Client: Which surface of the target, a bacterial nucleotidyltransferase domain-containing protein, does this antibody Fv cover?

The target sequence: MVHRIVERFGPEKIILFGSHARGDAGPDSDVDLLVVMPVTGSKRDKMVEIGVALHDIPLPKDIIVTTPEDFEWRKEIVGTIERSAVQEGKVLYARTEYGAIHAPRSRVRAHSPSAA

The starting heavy and light chains: VH: EVQLQQSGPELVQPGASVKISCKTSGYTFTRYAIHWVKQSHGKSLEWIGGIWFDNGRTSYKQSFKDKATLTVDKSSSTAYMELNSLTSEDSAVYYCATTLFAYWGQGTLVTVSA VL: DILLTQSPAILSVSPGERVSFSCRASQSVELALHWFQQRINGSPRLLIEYAFQLISGIPSRFSGSGSGTDFTLTINSVESEDIADYYCQQLWELPVTFGSGTKLEIK

In silico complex, binder last:
Amino acid sequence: MVHRIVERFGPEKIILFGSHARGDAGPDSDVDLLVVMPVTGSKRDKMVEIGVALHDIPLPKDIIVTTPEDFEWRKEIVGTIERSAVQEGKVLYARTEYGAIHAPRSRVRAHSPSAA
Amino acid sequence: EVQLQQSGPELVQPGASVKISCKTSGYTFTRYAIHWVKQSHGKSLEWIGGIWFDNGRTSYKQSFKDKATLTVDKSSSTAYMELNSLTSEDSAVYYCATTLFAYWGQGTLVTVSA
Amino acid sequence: DILLTQSPAILSVSPGERVSFSCRASQSVELALHWFQQRINGSPRLLIEYAFQLISGIPSRFSGSGSGTDFTLTINSVESEDIADYYCQQLWELPVTFGSGTKLEIK
């Protein structure tokens, strides 16, 4: 299902959240996705459009849409889906990485190398 | 439905270059990537690089940076890979694939004659 | 680069048996692990994306599980049409890498 969203809607980022991201999903758990993409008009209408595009896929799913602009400020706000997705979610797709998710995770830069 | 159609097999001499095409169809927009993958006979798949169809930005596996050149032609919906300075080590089947690898071309056999 | 180790190299089973394919990553790829089938003279065919999500049109006898470093593809009742090579792939980071493959044979 993720590839269909990418190929039909061209999002900037897709983040898995909920039970599958936490690792406590059961056999019938929903796949909860936050889709970060430009939206002209209603985010709700876009959510419906994506849901229709995925209608024939039997996997249980819940699709939430946010814009890149809303994602950036809402991820800092307690209680938002965007913040929950950043804190406990797993990125499944990032456009800048050619379908790969990760610019290499650097540990916090090592403290100054042995300066003697 | 997305489809990728590759150019036909190539038989080339060492030191030559070859340019393989991958024609895309079924997209209604250009915000997608095309990856290129090498498979030598009896061996696993090796990623060469990828290119964004809309802006032509590329990424290459380091070992292929001086071997392969990826381009796109938006007007024909076609991605290209050029391989230069061919040796017998370049003999393989080459595939193109979509952003998340859900669709693949049929493969292009390149044989570098001894 | 992330190394994917598939084992065993060859699986030989009878029709109707349950078979499992193993893929181990050299570092965590979270859920960014995908499975492909390649029949003789064919292109790779995506079976499972993101560890467990079955691709539309793939028979329900295929399933995937795992996260992090250890992943499994399972066929719950092997059919003769499943004779193929099976590869895992990671999309966690560039360069994209594939496992060395497991060949499925039917006795």
């Amino acid at each position: 299902m993720v590839h269909r969203i990418v190929e039909r809607f061209g999002p900037e980022k897709i983040i898995l959240f909920g039970s599958h991201a936490r690792g406590d999903a059961g056999p019938d758990s929903d796949v909860d996705l936050l889709v970060v993409m430009p939206v002209t008009g209603s985010k709700r209408d876009k959510m419906v459009e994506i849901g229709v595009a995925l209608h024939d896929i039997p996997l249980p799913k819940d699709i939430i849409v946010t814009t890149p602009e809303d994602f950036e400020w809402r991820k800092e706000i307690v209680g938002t889906i965007e913040r929950s997705a950043v804190q406990e979610g797993k990125v499944l797709y990032a456009r800048t990485e050619y379908g790969a998710i990760h610019a290499p995770r650097s540990r916090v830069r090592a403290h100054s190398p042995s300066a003697a | 439905e997305v489809q990728l159609q590759q150019s036909g097999p190539e038989l080339v001499q060492p030191g030559a270059s070859v340019k393989i095409s991958c024609k895309t169809s079924g997209y209604t927009f250009t915000r997608y990537a095309i990856h290129w993958v090498k498979q030598s006979h009896g061996k696993s798949l090796e990623w060469i690089g990828g290119i964004w169809f809309d802006n032509g930005r590329t990424s290459y596996k380091q070992s292929f940076k001086d071997k392969a050149t990826l381009t796109v032609d938006k007007s024909s919906s076609t991605a290209y890979m050029e391989l230069n300075s061919l040796t017998s080590e370049d003999s393989a089947v080459y595939y193109c694939a979509t952003t998340l690898f859900a669709y693949w071309g049929q493969g292009t056999l390149v044989t570098v004659s001894a | 680069d992330i190394l994917l180790t598939q084992s065993p190299a060859i699986l030989s089973v009878s029709p109707g048996e349950r078979v499992s394919f193993s893929c181990r990553a050299s570092q965590s790829v979270e859920l960014a692990l995908h499975w492909f089938q390649q029949r003789i003279n064919g292109s790779p065919r995506l079976l499972i994306e993101y560890a467990f999500q079955l691709i539309s049109g793939i028979p329900s006898r295929f399933s995937g599980s795992g996260s992090g470093t250890d992943f499994t593809l399972t066929i719950n009742s092997v059919e003769s049409e499943d004779i193929a090579d099976y590869y895992c792939q990671q999309l966690w980071e560039l360069p994209v890498t594939f496992g060395s493959g497991t060949k499925l044979e039917i006795k």

Consultant: It covers the N-terminal helix, a neighbouring strand, and the loop from Arg95 to His102. Antibody residues take the prefix H: for heavy or L: for light, target residues take none, and numbering is sequential along each chain. All structures and binding outcomes here come from computed predictions, not measurements.

Client: What happens with valine in place of H:Thr99, in CDR-H3?

Consultant: That is predicted to be very harmful. Threonine rests against Val6 and Tyr93, whereas the mutant has no reliable pose. Valine is nearly the same size, so the missing hydroxyl may matter, though the contacts do not show how.

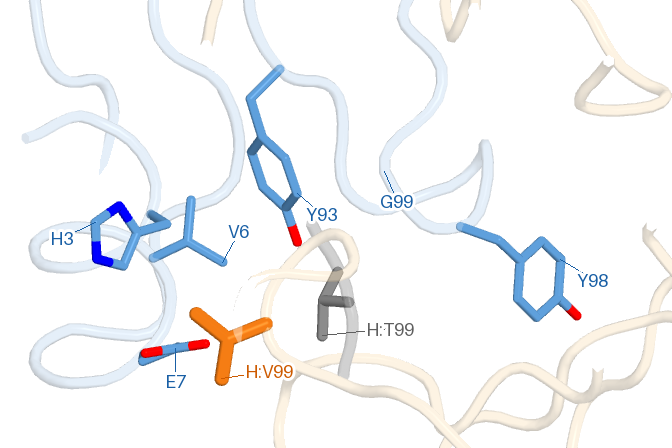
Valine in place of H:Thr99, overlaid on the parent pose, with the old side chain gray, the new one orange, and target residues including Val6 and Tyr93 blue. Only one of the repeated predictions is pictured each time, with dashes for its possible hydrogen bonds; the description keeps to bonds found in a majority of the models.

Client: And tyrosine in place of L:Val96, in CDR-L3?

Consultant: This mutation is predicted to be helpful and joins the parent sequence. Valine makes no lasting contact, but tyrosine reaches Ala100 and hydrogen-bonds to the backbone there and at Tyr98. That apparently outweighs losing the bond from H:His35 to Tyr98 and the contact of H:Leu100 with Gly99.

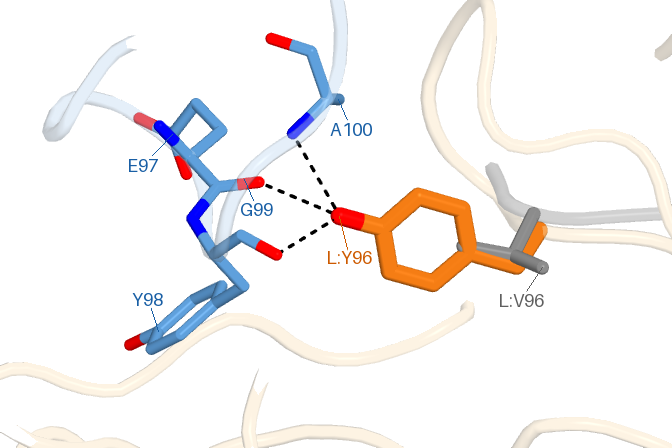
Tyrosine in place of L:Val96, with Tyr98, Gly99 and Ala100.

Client: How about tyrosine in place of L:Trp92, in the same loop?

Consultant: It is predicted to be harmless, with no real gain, so tryptophan stays. In the parent, tryptophan lies against Ile101 and Pro104. Tyrosine contacts Ile101 and His102 and pairs with them backbone to backbone, while L:Glu93 takes over Pro104. Either aromatic ring seems to serve.

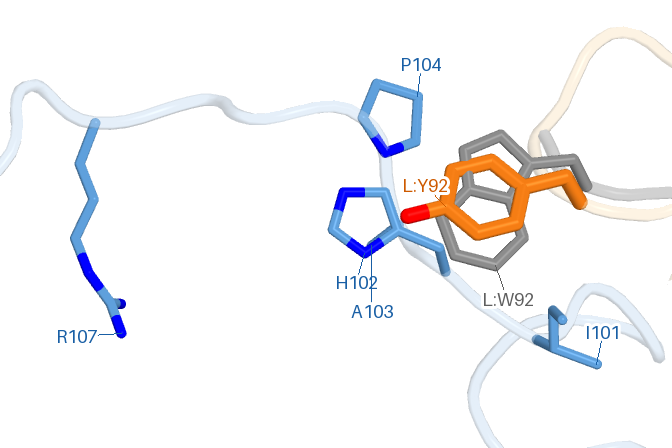
Tyrosine in place of L:Trp92, with Ile101, His102 and Pro104.

Client: What does arginine do in place of H:Leu100, in CDR-H3?

Consultant: The prediction is that it is severely harmful. Leucine nestles among Val2, His3, Val6 and Tyr93, and with arginine the complex cannot be placed confidently. A long, charged side chain probably suits this largely nonpolar patch poorly.

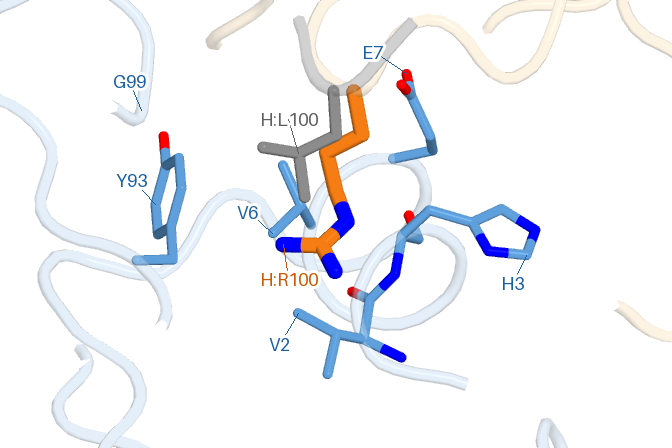
Arginine in place of H:Leu100, overlaid on the parent pose, with Val2, His3, Val6 and Tyr93.

Client: And threonine in place of H:Ser59, in CDR-H2?

Consultant: The mutant is predicted to be neutral and is not kept. Serine sits against Tyr98, while threonine only grazes Gly99. The serine contact evidently counts for little by itself.

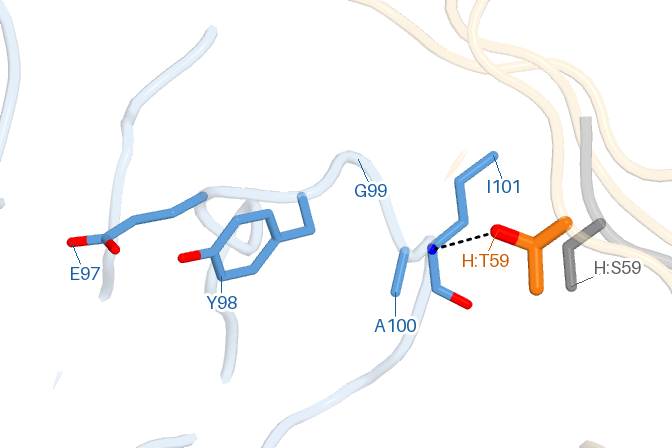
Threonine in place of H:Ser59, with Tyr98 and Gly99.

Client: What about tryptophan in place of L:Tyr50, in CDR-L2?

Consultant: That one is predicted to be harmful. Both rings touch Val2 and Leu92, but only tyrosine hydrogen-bonds to the Leu92 backbone. The larger ring presumably cannot make up for the lost hydroxyl.

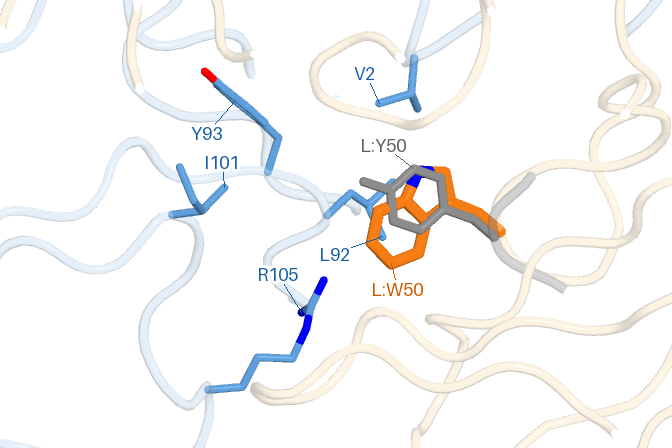
Tryptophan in place of L:Tyr50, with Val2 and Leu92.

Client: Does glutamine in place of H:Asn55, in CDR-H2, change anything?

Consultant: It is predicted to be harmless but no improvement, so asparagine remains. Either amide just brushes Arg95, and the extra length finds no new partner.

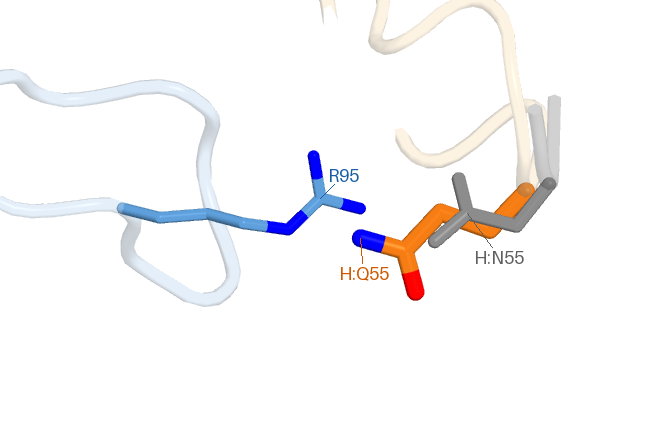
Glutamine in place of H:Asn55, with Arg95.

Client: And aspartate in place of H:Thr98, in CDR-H3?

Consultant: This too is predicted to be neutral, and the parent sequence stands. A hydrogen bond to Glu7 gives way to two negative charges close together, and His3 loses its side-chain bond to L:Glu49 and its contact with L:Ile55. That sounds costly, and the contacts do not explain the tolerance.

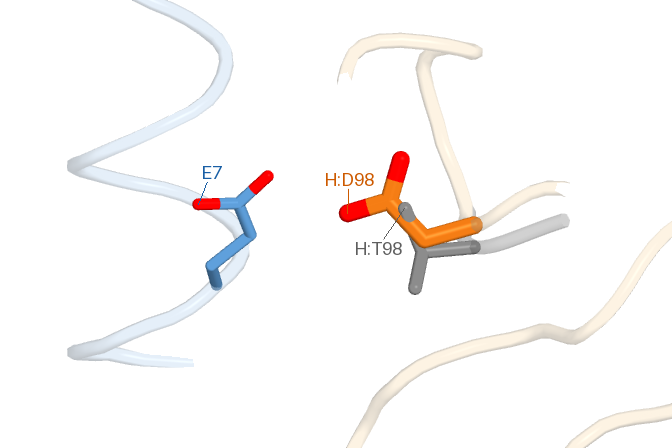
Aspartate in place of H:Thr98, with Glu7.

Client: What if leucine goes in place of L:Tyr96?

Consultant: Leucine is predicted to be harmful. It still touches Ala100, but its side chain cannot hydrogen-bond to the Tyr98 and Ala100 backbone. H:His35 regains its bond to Tyr98 and L:Ala32 meets Ile101, apparently without compensating.

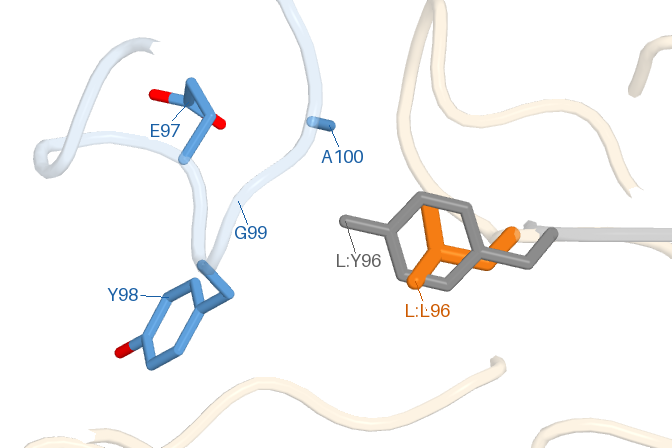
Leucine in place of L:Tyr96, with Tyr98 and Ala100.

Client: And leucine in place of H:Thr99?

Consultant: This is predicted to be highly harmful. Threonine touches Val6 in the parent, while the mutant yields no dependable pose. Like valine, leucine removes the hydroxyl, and it adds bulk too.

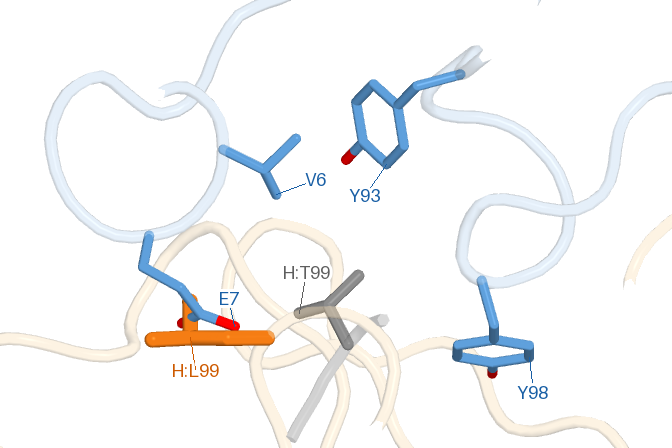
Leucine in place of H:Thr99, overlaid on the parent pose, with Val6, Glu7 and Tyr93.

Client: How does histidine fare in place of L:Tyr96?

Consultant: It is predicted to be harmful, so tyrosine stays. Histidine keeps the bond to the Tyr98 backbone and touches Gly99 and Ala100, but loses the bond to Ala100. New contacts of L:Ala32 with Ile101 and L:Leu94 with Tyr98 do not offset this. Tyrosine's longer reach and hydroxyl probably let it engage both backbone sites.

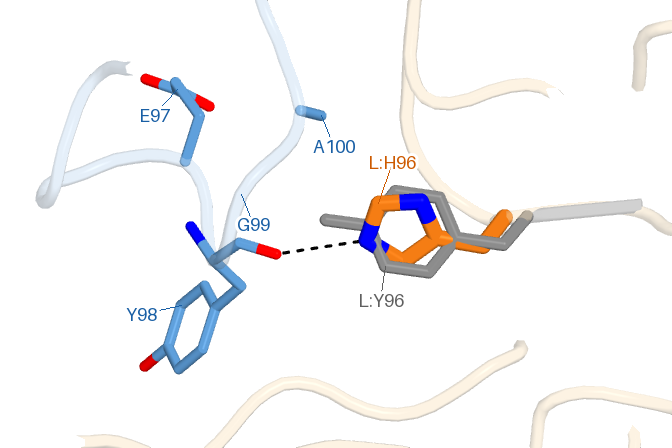
Histidine in place of L:Tyr96, with Tyr98, Gly99 and Ala100.

Client: What about tyrosine in place of L:Glu49, a framework residue?

Consultant: The mutation is predicted to be very harmful. Glutamate hydrogen-bonds to the backbone of Met1, Val2 and His3, and to the His3 side chain. Tyrosine keeps only the Met1 bond and some contact with His3. H:Leu100 and L:Tyr50 also lose Val2, and L:Leu31 loses Lys90, despite gains elsewhere. A carboxylate likely suits the start of a helix, where backbone NH groups lack partners.

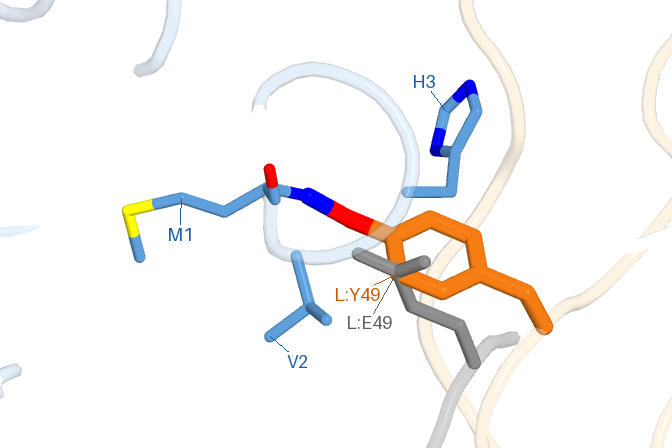
Tyrosine in place of L:Glu49, with Met1, Val2 and His3.

Client: And asparagine in place of H:Phe29, in CDR-H1?

Consultant: Asparagine is predicted to be helpful and enters the parent sequence. Phenylalanine leans on Glu7, Arg8 and Gly10, whereas asparagine hydrogen-bonds to the backbone of Glu7 and Arg8. Near the helix's far end, exposed carbonyls plausibly favor an amide over a nonpolar ring.

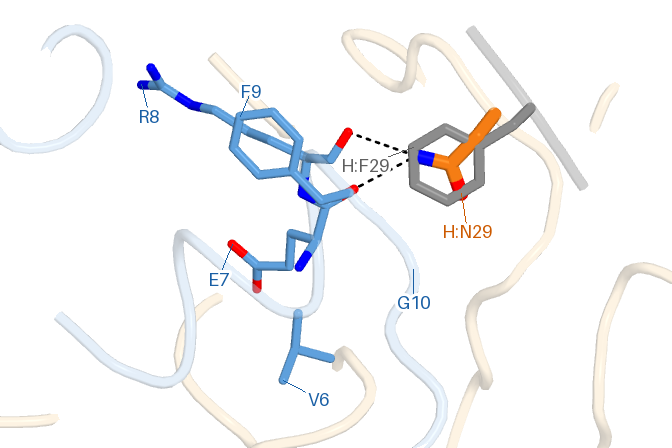
Asparagine in place of H:Phe29, with Glu7, Arg8 and Gly10.

Client: On this new parent, what does leucine do in place of H:Thr99?

Consultant: Again it is predicted to be severely harmful. This time there is a pose, with leucine touching Val6 and Glu7 instead of Val6 and Tyr93. H:Tyr27 and H:Thr98 lose Glu7, and H:Asn29 loses its bond to Arg8. Although H:Val2, H:Arg31 and H:Trp52 gain contacts, the heavy chain seems to sit less well on the helix.

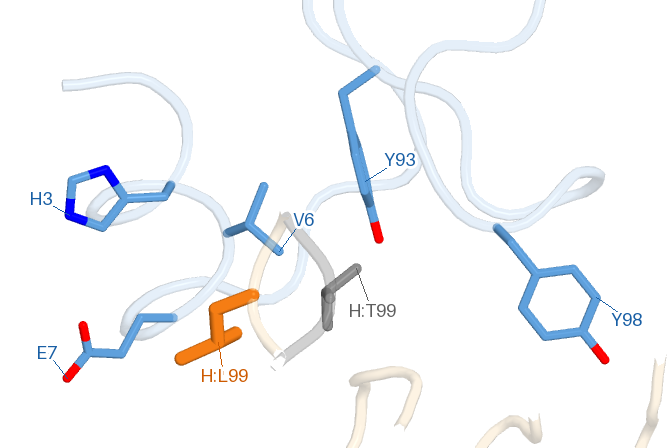
Leucine in place of H:Thr99, with Val6, Glu7 and Tyr93.

Client: What about methionine in place of L:Gln53, in CDR-L2?

Consultant: The change is predicted to be helpful, and this mutant becomes the parent sequence. Glutamine only skims Met1, Val2, Val31, Leu59 and Leu92, while methionine settles against Val2 and Leu59. A flexible nonpolar side chain probably matches this greasy patch better. Elsewhere, H:Tyr103 gains His3 and L:Leu94 gains Ala100, while the bond from H:Thr98 to Glu7 disappears and L:Glu49 keeps only its backbone bond to His3 among its contacts with that residue.

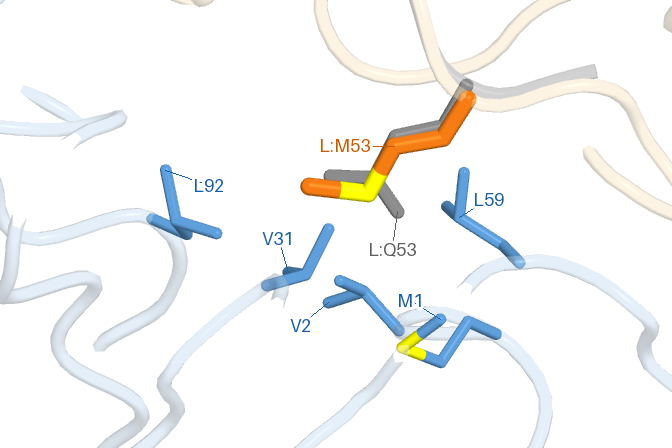
Methionine in place of L:Gln53, with Val2 and Leu59.

Client: And leucine in place of L:Ile55, in the same loop?

Consultant: It is predicted to be harmless, without benefit, so isoleucine is retained. Leucine makes fuller contact with His3, H:Thr98 recovers its bond to Glu7, and L:Tyr96 gains one to the Gly99 backbone. Why these additions bring nothing is unclear.

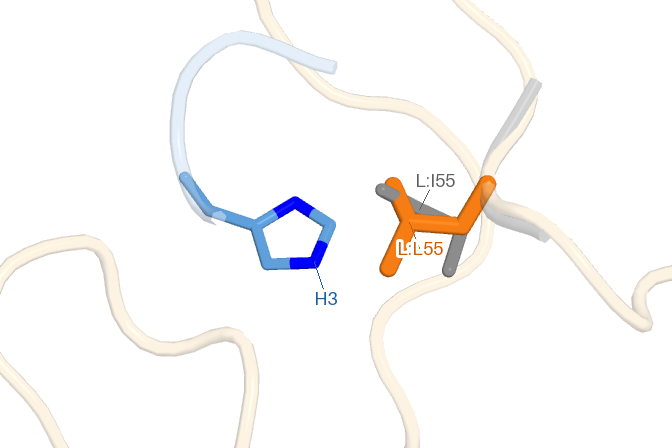
Leucine in place of L:Ile55, with His3.

Client: What happens with tyrosine in place of H:Thr99?

Consultant: Tyrosine is predicted to be harmful. Like leucine, it trades Tyr93 for Glu7 while keeping Val6. H:Val2, H:Thr28 and H:Tyr103 form new interactions with Glu7, but H:Tyr27 loses Glu7, H:Asn29 loses Arg8, and H:Leu100 loses Val6. Size alone cannot explain this position, since valine also fares badly. It may need a side chain both small and polar.

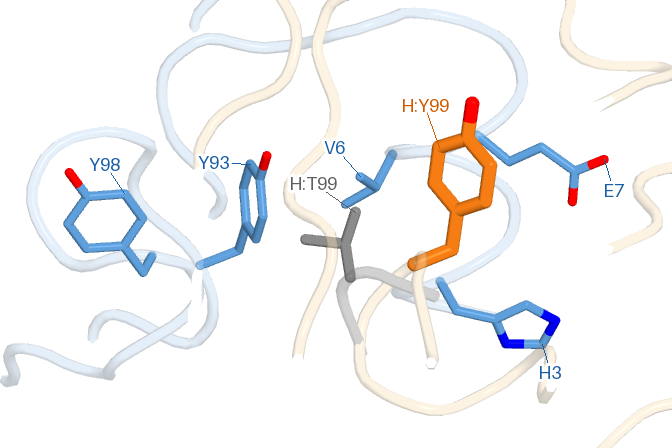
Tyrosine in place of H:Thr99, with Val6, Glu7 and Tyr93.

Client: And serine in place of H:Asn55?

Consultant: Serine is predicted to be neutral and is not adopted. The faint contact with Arg95 vanishes, and H:Arg31 gains contact with Gly10. As with glutamine, this position appears to contribute little.

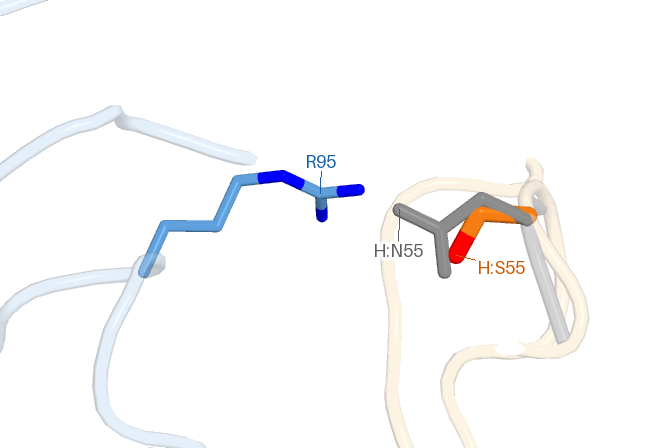
Serine in place of H:Asn55, with Arg95.

Client: Which design comes out best overall?

Consultant: The one with tyrosine in place of L:Val96, asparagine in place of H:Phe29, and methionine in place of L:Gln53. It is predicted to bind far better than the starting design, with a confidently modelled interface.

Its chains are: VH: EVQLQQSGPELVQPGASVKISCKTSGYTNTRYAIHWVKQSHGKSLEWIGGIWFDNGRTSYKQSFKDKATLTVDKSSSTAYMELNSLTSEDSAVYYCATTLFAYWGQGTLVTVSA VL: DILLTQSPAILSVSPGERVSFSCRASQSVELALHWFQQRINGSPRLLIEYAFMLISGIPSRFSGSGSGTDFTLTINSVESEDIADYYCQQLWELPYTFGSGTKLEIK

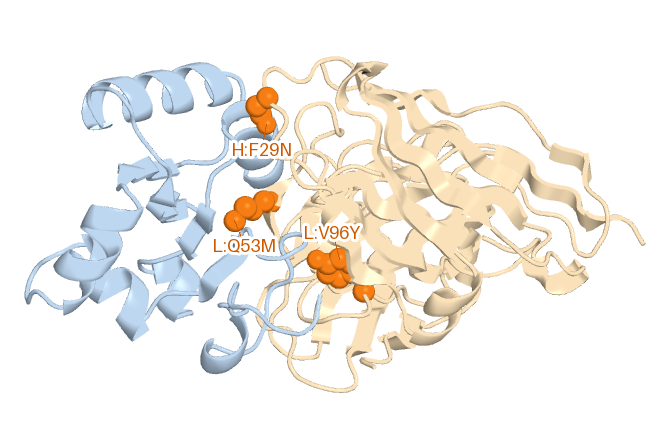
The whole final complex, with the target pale blue, the binder pale orange, and the side chains that differ from the start as orange spheres.

Client: So what does this target want from a binder?

Consultant: The predictions favor polar groups that meet its exposed backbone. That means glutamate at L:49 for the start of the helix, asparagine at H:29 for its far end, tyrosine at L:50 for Leu92, and tyrosine at L:96 for Tyr98 and Ala100. They favor nonpolar side chains around Val2, with leucine at H:100 and methionine at L:53, and they favor keeping threonine at H:99 beside Val6 and Tyr93.

Either tryptophan or tyrosine at L:92 serves against Ile101, and the changes tried at H:55, H:59, H:98 and L:55 make little predicted difference. H:Trp52 against Tyr98 and the salt bridges from H:Arg31 to Glu12 and H:Asp54 to Arg95 also belong to the modelled interface, though no mutant tests them.

The predictions argue against valine, leucine or tyrosine at H:99, arginine in the nonpolar patch at H:100, and replacements at L:49, L:50 or L:96 that give up hydrogen bonds to the target's backbone.